# Mutational analysis of an antibody Fv against a bacterial HPr domain

The target was a bacterial HPr domain-containing protein, and the sequence used may represent a single domain of it. The site lay mainly on β-strands, where acidic and basic side chains accompanied a valine and a tryptophan, and extended onto a loop and a helix. All structures and binding effects described here were predicted by computation, and none is an experimental finding.

Target sequence: MIEKEVDITNKVGLHARAASLLVEAAHKFRSRIWIEKDGQVADGKNIMSLLLLAADKGSSIKIRTKGSDAAEAVQTLVRLVKNKFGEE

Starting Fv: VH: EVQLVESGGGLVKPGGSLRLSCAASGFTISDSYMHWVRQTPEKRLEWVATISDRRGRTYFPDSVKGRFTISRDNAKNSLYLQMNSLRAEDTAVYYCARAYFHEEEGTWVGLDVWGQGTTVTVSS VL: DIVMTQTPLSLSVTPGQPASISCKSSQRLVNPNGKNSLNWYLQKPGQSPQLLIYYASNRFSGVPDRFSGSGSGTDFTLKISRVEAEDVGVYYCMQNLGARITFGGGTKVEIK

Modelled complex:
Amino acid sequence: MIEKEVDITNKVGLHARAASLLVEAAHKFRSRIWIEKDGQVADGKNIMSLLLLAADKGSSIKIRTKGSDAAEAVQTLVRLVKNKFGEE
Amino acid sequence: EVQLVESGGGLVKPGGSLRLSCAASGFTISDSYMHWVRQTPEKRLEWVATISDRRGRTYFPDSVKGRFTISRDNAKNSLYLQMNSLRAEDTAVYYCARAYFHEEEGTWVGLDVWGQGTTVTVSS
Amino acid sequence: DIVMTQTPLSLSVTPGQPASISCKSSQRLVNPNGKNSLNWYLQKPGQSPQLLIYYASNRFSGVPDRFSGSGSGTDFTLKISRVEAEDVGVYYCMQNLGARITFGGGTKVEIK
Repeated sequence: MIEKEVDITNKVGLHARAASLLVEAAHKFRSRIWIEKDGQVADGKNIMSLLLLAADKGSSIKIRTKGSDAAEAVQTLVRLVKNKFGEE
Repeated sequence: EVQLVESGGGLVKPGGSLRLSCAASGFTISDSYMHWVRQTPEKRLEWVATISDRRGRTYFPDSVKGRFTISRDNAKNSLYLQMNSLRAEDTAVYYCARAYFHEEEGTWVGLDVWGQGTTVTVSS
Repeated sequence: DIVMTQTPLSLSVTPGQPASISCKSSQRLVNPNGKNSLNWYLQKPGQSPQLLIYYASNRFSGVPDRFSGSGSGTDFTLKISRVEAEDVGVYYCMQNLGARITFGGGTKVEIK
């Protein structure tokens, strides 16, 4: 199990578009993927699960990955978050 | 083998301060969510503080926010609760507790290790 | 905060008979993954609390199968199919949906 903690810095946070991009990226990997915010856990491959997390700008999230491609998965998802999902 | 041992309880007057310690063994304290939970004389369990794994984000109920702080010393593998502006209603047995990480669920599911508790009495 | 209400406050049980404890929460305890973030703990006389059940129905390691948890959303139940002398103590439900934990008021179980 690999994990990285990353801050949400895009203006609107993990809203529908950003969550969709995260799910899209997560589906490219075989690994299981979890997103945690303030003790709540979401399935990184399920759009409704991520939206229920309500991770706004300024939130800290933890990305956990488990599987054969776990390292690549966590690196890809962290990069997506750090690049603000291509948003402001 | 995994153990938590609280210390530092005692008698203190209202308005006073007290610092509780919790020594962890058998695991690395910064790898877990750690909690302080108190048990009142009426046998109610009340959560009073949390510190997250790694970054150490802290959380408090409104009843103690601004009066209590939680910290850890990773070199000593120990958790602390600083209690200020103590009130009679803070009288309780104070437990430290560890969150259990369930690998198949990918998250924290309960409090699997508790210390034996340390008694704090706030009285004139 | 989420209020947890337990009933009954106490229960006196003949050995070998079943026991049932109710816990109701003021909000739904379903996490983003569809799991109910509800625990059950037992505090035996003179001891610290011990975890029995997590996610409403999953027995923690080493917990006898006479303990079962059920329920979802806001209504949860702990059942002991046949109460034994070692089951005496106070039972607490707890929610840990996020980082802010709340406990039920406790249910004392005694043997008569």

Numbering is sequential along each chain and follows no antibody scheme. Binder residues carry the prefix VH or VL, and unprefixed residues belong to the target. Each trial was made on the incumbent, the best design up to that point.

## CDR-L1 and CDR-H3 around V41

In trial 1, with VH W108Y and VL N33I engineered into the starting Fv, the target was predicted to find it a tighter partner. VL I33 kept the asparagine's packing against V41, A42 and D43 but gave up its hydrogen bonds to S49 and the D43 backbone. VH Y108 lacked the tryptophan's hydrogen bond to E36. A nonpolar side chain beside V41 may have outweighed these losses, although neither mutation was tested alone. Both were carried forward.

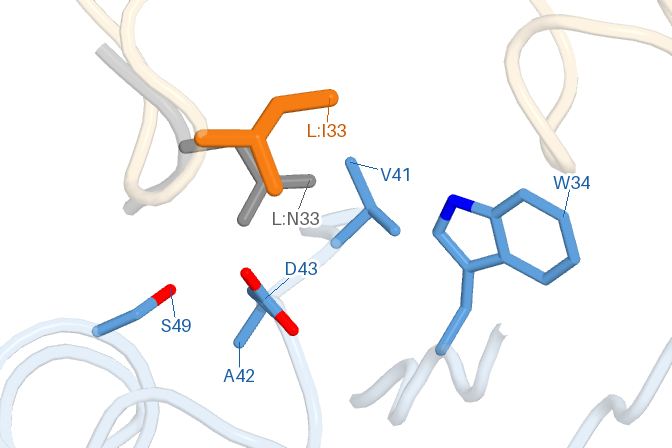
VL N33I is shown with V41, A42, D43 and S49, with the old side chain gray, the new one orange and target residues blue. Throughout, dashed lines are the polar contacts of just the one model drawn; the discussion ignores those that don't recur across predictions.

When VH F101Q, VL P32Y and VL A99K were introduced in trial 2, predicted binding was greatly weakened. In the incumbent, VH F101 rested against M1 and R64, VL P32 against Q40, V41, A42, S49 and L52, and VL A99 against D38. The variant could not be placed reliably on the target, so no new contacts could explain the loss. It was discarded.

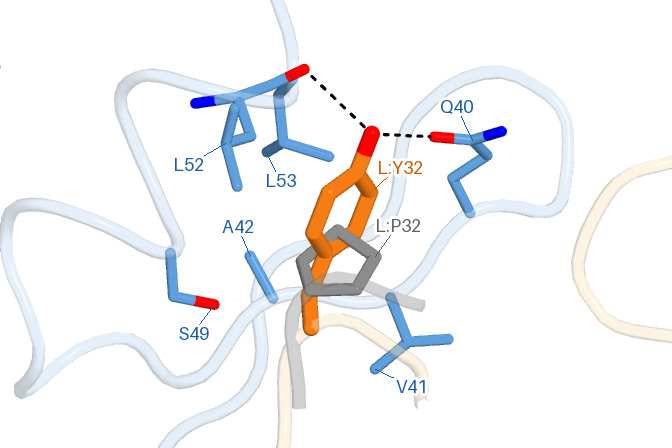
VL P32Y is shown with Q40, V41, A42, S49, L52 and L53.

Had VH T107P and VL L97Y (trial 3) gone ahead, the incumbent would have been by far the better predicted binder, so it stayed. VH P107 extended its packing from V41 to W34 and E36, and VL Y97 lay more fully against Q40. However, hydrogen bonds were lost between VH Y33 and E36, VH R55 and the E5 backbone, and the VH E105 backbone and W34. Proline may have distorted CDR-H3 at a cost the added packing did not repay.

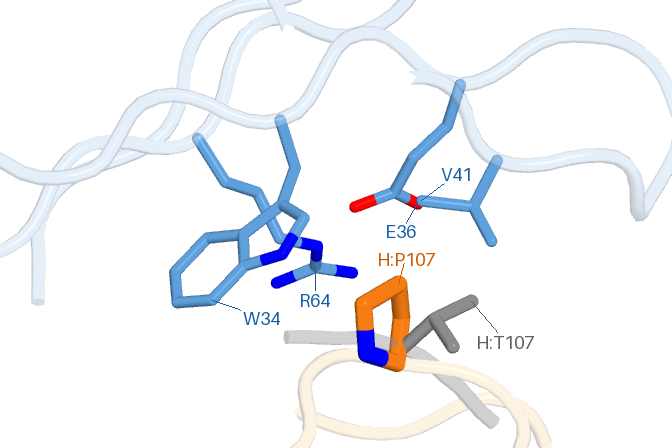
VH T107P is shown with W34, E36, V41 and R64.

## CDR-H2 at the charged strands, and the tip of CDR-L1

For the VH R57K, VH A99L and VL N31Q variant of trial 4, binding was expected to be stronger than the incumbent's. Where the arginine had leaned on S60, VH K57 formed a salt bridge with D38. VL Q31, a methylene longer than asparagine, reached the V41 backbone with a hydrogen bond, while VH L99 made no persistent target contact. Among other shifts, VH Y33 gained a hydrogen bond to the G39 backbone and VH D53 a salt bridge with R64, whereas VH R55 and VH G106 lost hydrogen bonds. The new polar pairings plausibly underlay the gain, and all three mutations were retained.

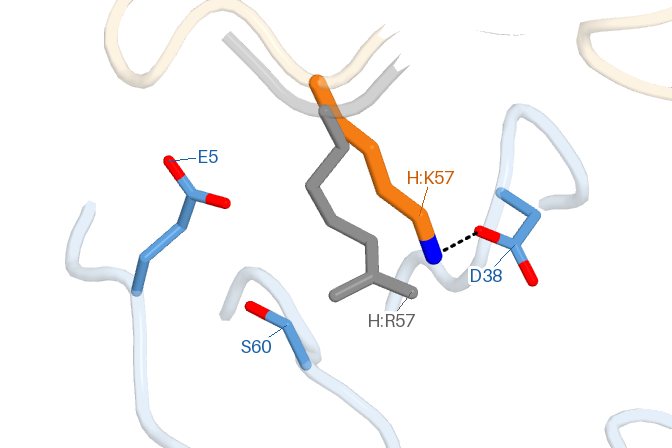
VH R57K is shown with E5, D38 and S60.

With VH R54G, VH Y108W and VL N58S engineered in for trial 5, the Fv was modelled as a tighter partner for the target. Glycine removed a salt bridge with E3, and the restored tryptophan kept only the E36 hydrogen bond from the tyrosine's wider contacts. VL position 58 had no lasting target contact either way. Meanwhile, VH D53 packed against K62 and VH R55 regained the E5 backbone, suggesting that a more flexible CDR-H2 settled better. This variant became the incumbent.

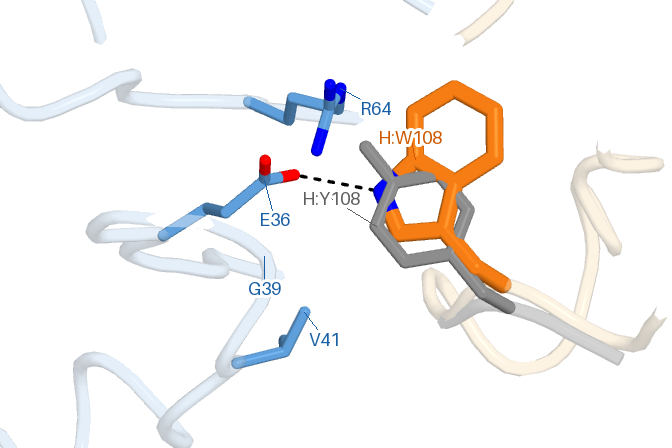
VH Y108W is shown with E36, G39, V41 and R64.

When trial 6 introduced VH S52T, VH E103D and VL P32D, computed binding fell sharply. Both VH positions had only marginal contacts. VL P32, by contrast, had nestled among Q40, V41, A42 and L52, and the aspartate exchanged that fit for a negative charge near D43. The bond from VL Q31 to V41 and the salt bridge from VH E104 to R32 also disappeared. Repulsion and lost packing were the likeliest causes, and the mutations were dropped.

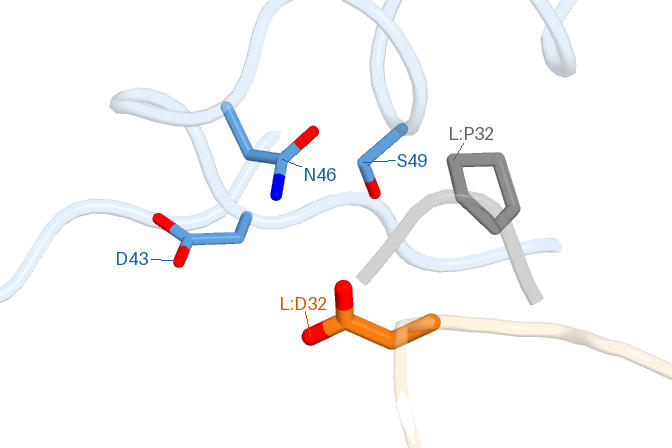
VL P32D is shown with D43, N46 and S49, with the old binder laid onto the new pose.

Had VH D53E and VH W108Y (trial 7) been adopted, the incumbent would have been roughly matched in predicted binding. Glutamate preserved both the salt bridges with K62 and R64 and the proximity to acidic E3 and E36, so charge may have mattered more than length. VH Y108 traded the E36 hydrogen bond for one to R64 and for packing against E36, G39 and V41. The incumbent was kept.

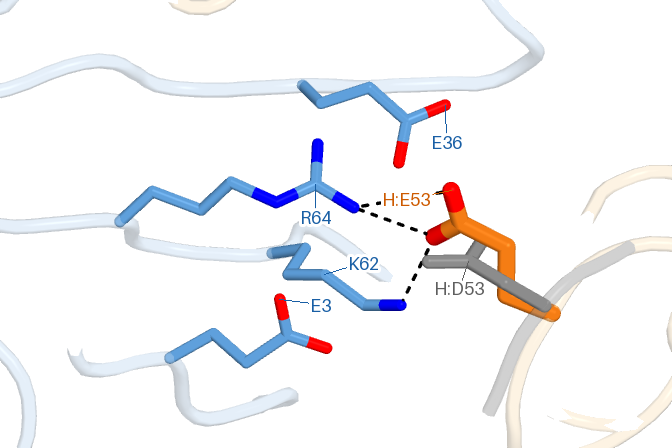
VH D53E is shown with E3, E36, K62 and R64.

## The W34 and V41 surface

For the VH T107S, VH W108Y and VL I33N variant of trial 8, binding was expected to be weaker than the incumbent's. Serine, lacking threonine's methyl group, only grazed V41. VL N33 held on to V41 but lost the packing against A42 and D43, and VH E104 lost its salt bridge with R32. The broader contacts of VH Y108 apparently did not compensate, and the variant was set aside.

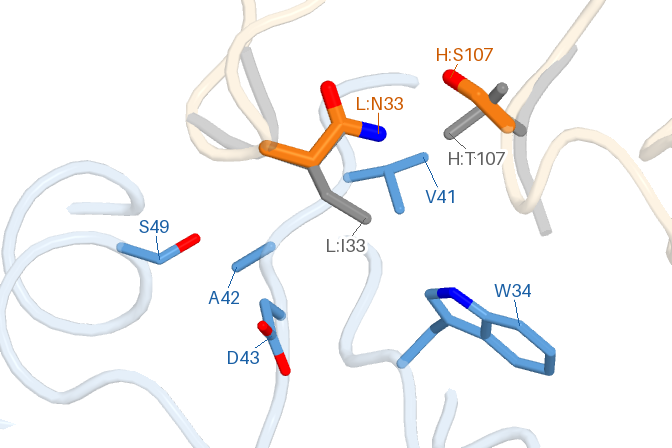
VL I33N and VH T107S are shown with W34, V41, A42 and D43.

With VH G106S and VL I33L built in for trial 9, the target was predicted to find the Fv a looser partner. Both new side chains pressed against W34, and leucine retained the isoleucine's contacts. However, VH E104 lost its backbone hydrogen bond to R32 and its salt bridges with R32 and K66. Crowding at W34 may have displaced that part of CDR-H3. Neither mutation was kept.

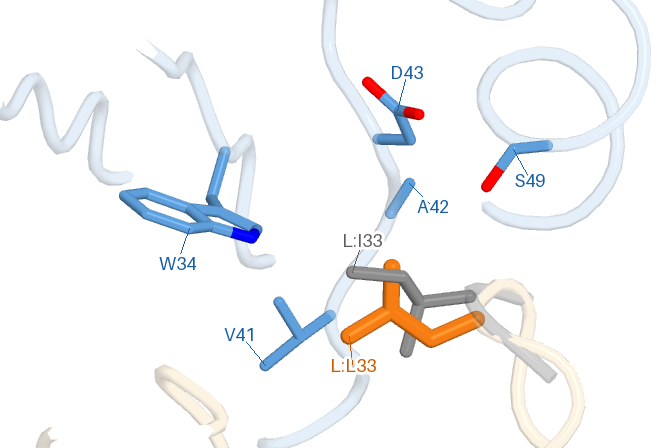
VL I33L is shown with W34, V41, A42 and D43.

When VH W108Y and VL I33H were introduced in trial 10, modelled binding was weakened. Histidine kept the V41 contacts but not those with A42 and D43, while VH Y108 behaved as in trial 8. Because the tyrosine had also appeared in improved and unchanged variants, losing isoleucine was the more probable cause. The incumbent stood.

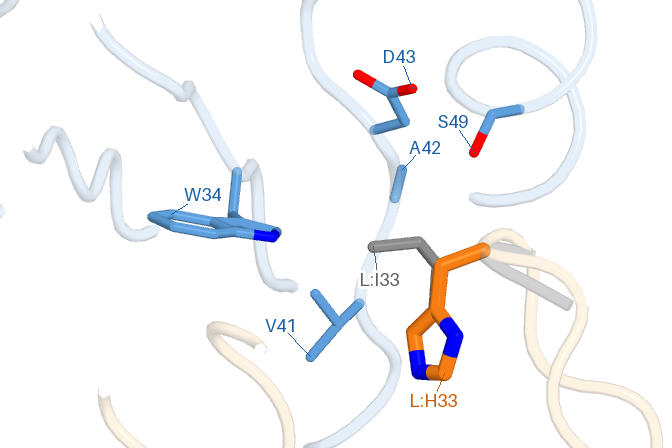
VL I33H is shown with W34, V41, A42 and D43.

## The D38 loop and neighbouring strands

Had VH Y33P, VH Y59K and VL I33N (trial 11) gone ahead, the incumbent would have been much the better binder by prediction. Proline could not replace the hydrogen bonds from VH Y33 to E36 and the G39 backbone. VH K59, despite its complementary charge, scarcely reached D38, which the tyrosine had hydrogen-bonded. VL N33 again lost A42 and D43. Any of these losses could have contributed, and the variant was rejected.

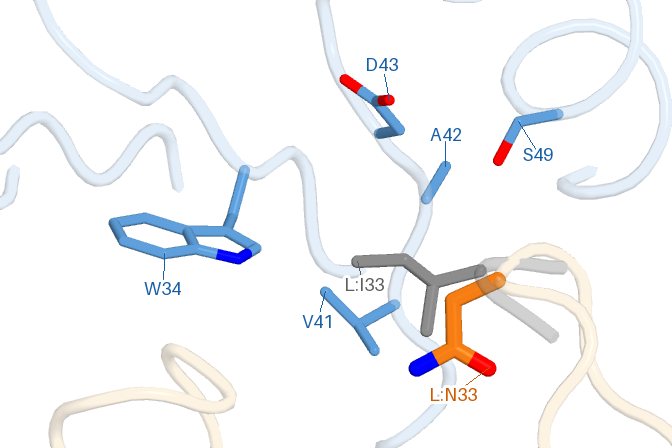
VL I33N is shown with W34, V41, A42 and D43.

For the VH Y100L and VH T107S variant of trial 12, binding was expected to be on par with the incumbent's. Neither residue at VH position 100 engaged the target consistently. Serine loosened the V41 contact, while VH W108 gained packing against E36. The threonine methyl thus seemed dispensable in this setting, but the incumbent remained.

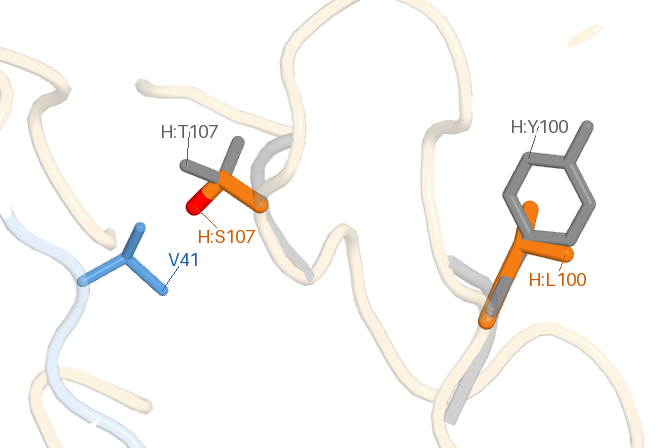
VH T107S and VH Y100L are shown with V41.

With VH D53Y and VH Y59H engineered in for trial 13, the Fv was computed to be a looser partner. VH Y53 packed against E36 and K62 and hydrogen-bonded to E36, but forfeited the salt bridges with K62 and R64. The shorter VH H59 lost the hydrogen bond to D38. Removing a negative charge near E3 and E36 apparently did not offset these losses, and both mutations were dropped.

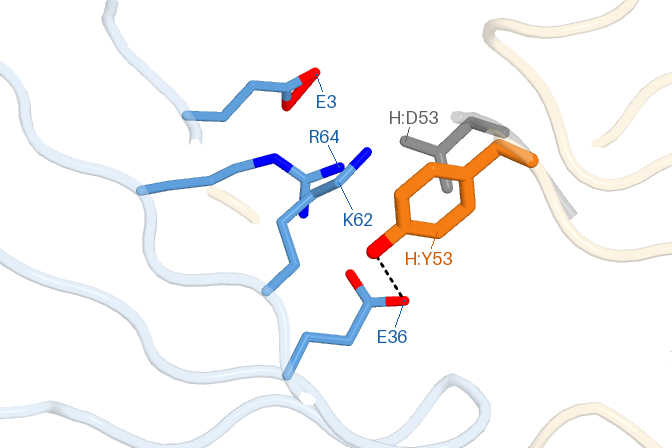
VH D53Y is shown with E3, E36, K62 and R64.

When VH R55Y and VL A99H were introduced in trial 14, predicted binding declined. Tyrosine still lay against E5 but lacked the arginine's salt bridges with E5 and D7 and its hydrogen bonds to S60 and the E5 backbone. VH K57 left D38 for E5 and S60, perhaps drawn by the unpaired charge. VL H99 touched D38 without the alanine's backbone hydrogen bond. The incumbent was retained.

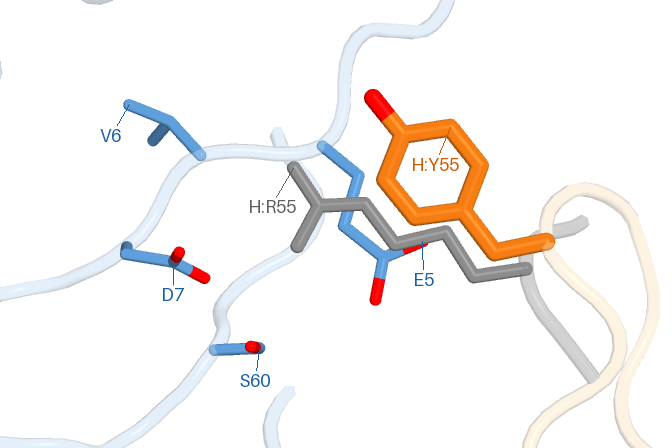
VH R55Y is shown with E5, V6, D7 and S60.

Had VH Y59K, VH F101W and VL Q31I (trial 15) been adopted, the incumbent would have been the far better predicted binder. Tryptophan covered M1 and R64 as phenylalanine had, but the hydrogen bonds from VH Y59 to D38 and from VL Q31 to V41 were gone. VL P32 also lost its packing against V41, VL I33 its backbone bond to V41, and VH E104 its salt bridge with R32. Loosening of CDR-L1 probably contributed, and none of the mutations was kept.

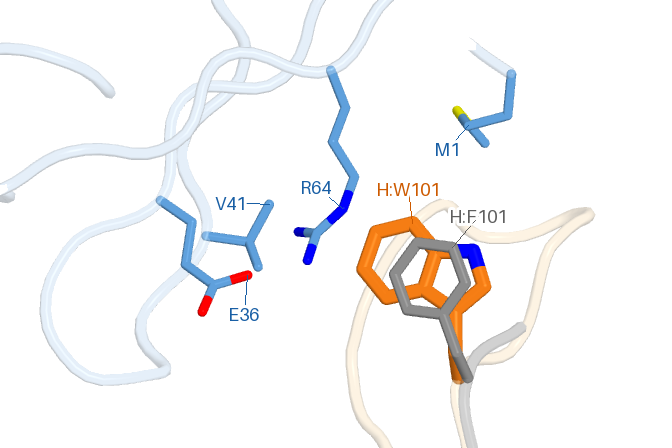
VH F101W is shown with M1, E36, V41 and R64.

## The whole interface

The best design was that of trial 5, which differed from the start by VH R54G, VH R57K, VH A99L, VL N31Q, VL N33I and VL N58S. It was predicted to bind far better than the starting Fv, and its interface was modelled with confidence.

Final Fv: VH: EVQLVESGGGLVKPGGSLRLSCAASGFTISDSYMHWVRQTPEKRLEWVATISDGRGKTYFPDSVKGRFTISRDNAKNSLYLQMNSLRAEDTAVYYCARLYFHEEEGTWVGLDVWGQGTTVTVSS VL: DIVMTQTPLSLSVTPGQPASISCKSSQRLVQPIGKNSLNWYLQKPGQSPQLLIYYASSRFSGVPDRFSGSGSGTDFTLKISRVEAEDVGVYYCMQNLGARITFGGGTKVEIK

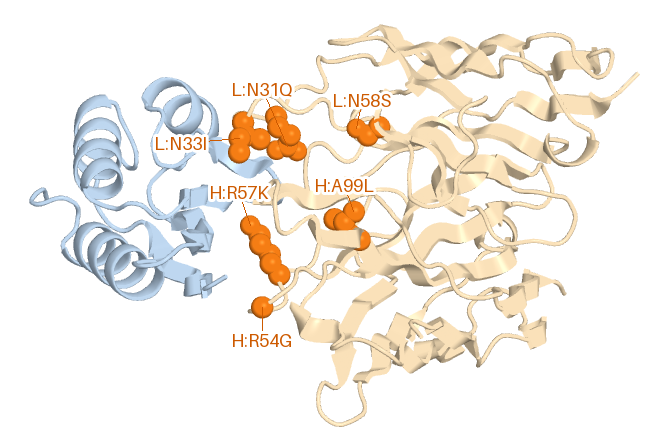
The final complex is shown with the target pale blue, the binder pale orange and side chains that differ from the start as orange spheres.

Because mutations were always combined, preferences at single positions remained inferences. Along the V41 strand, the predictions favored a polar side chain long enough to reach the backbone (VL Q31), a compact nonpolar ring (VL P32) and a β-branched hydrophobe (VL I33). Across the charged surface, they favored basic residues facing E5, D7 and D38 (VH R55, VH K57) and acidic residues facing K62, R64, R32 and K66 (VH D53, VH E104). Hydrogen-bonding tyrosines (VH Y33, VH Y59) suited E36 and the D38 loop, while VH position 108 accommodated tryptophan or tyrosine.

The predictions disfavored variants with an acid beside D43, proline at VH position 33 or 107, or asparagine, histidine or leucine in place of VL I33. Extra packing near W34 was likewise disfavored where it came at the expense of established hydrogen bonds or salt bridges.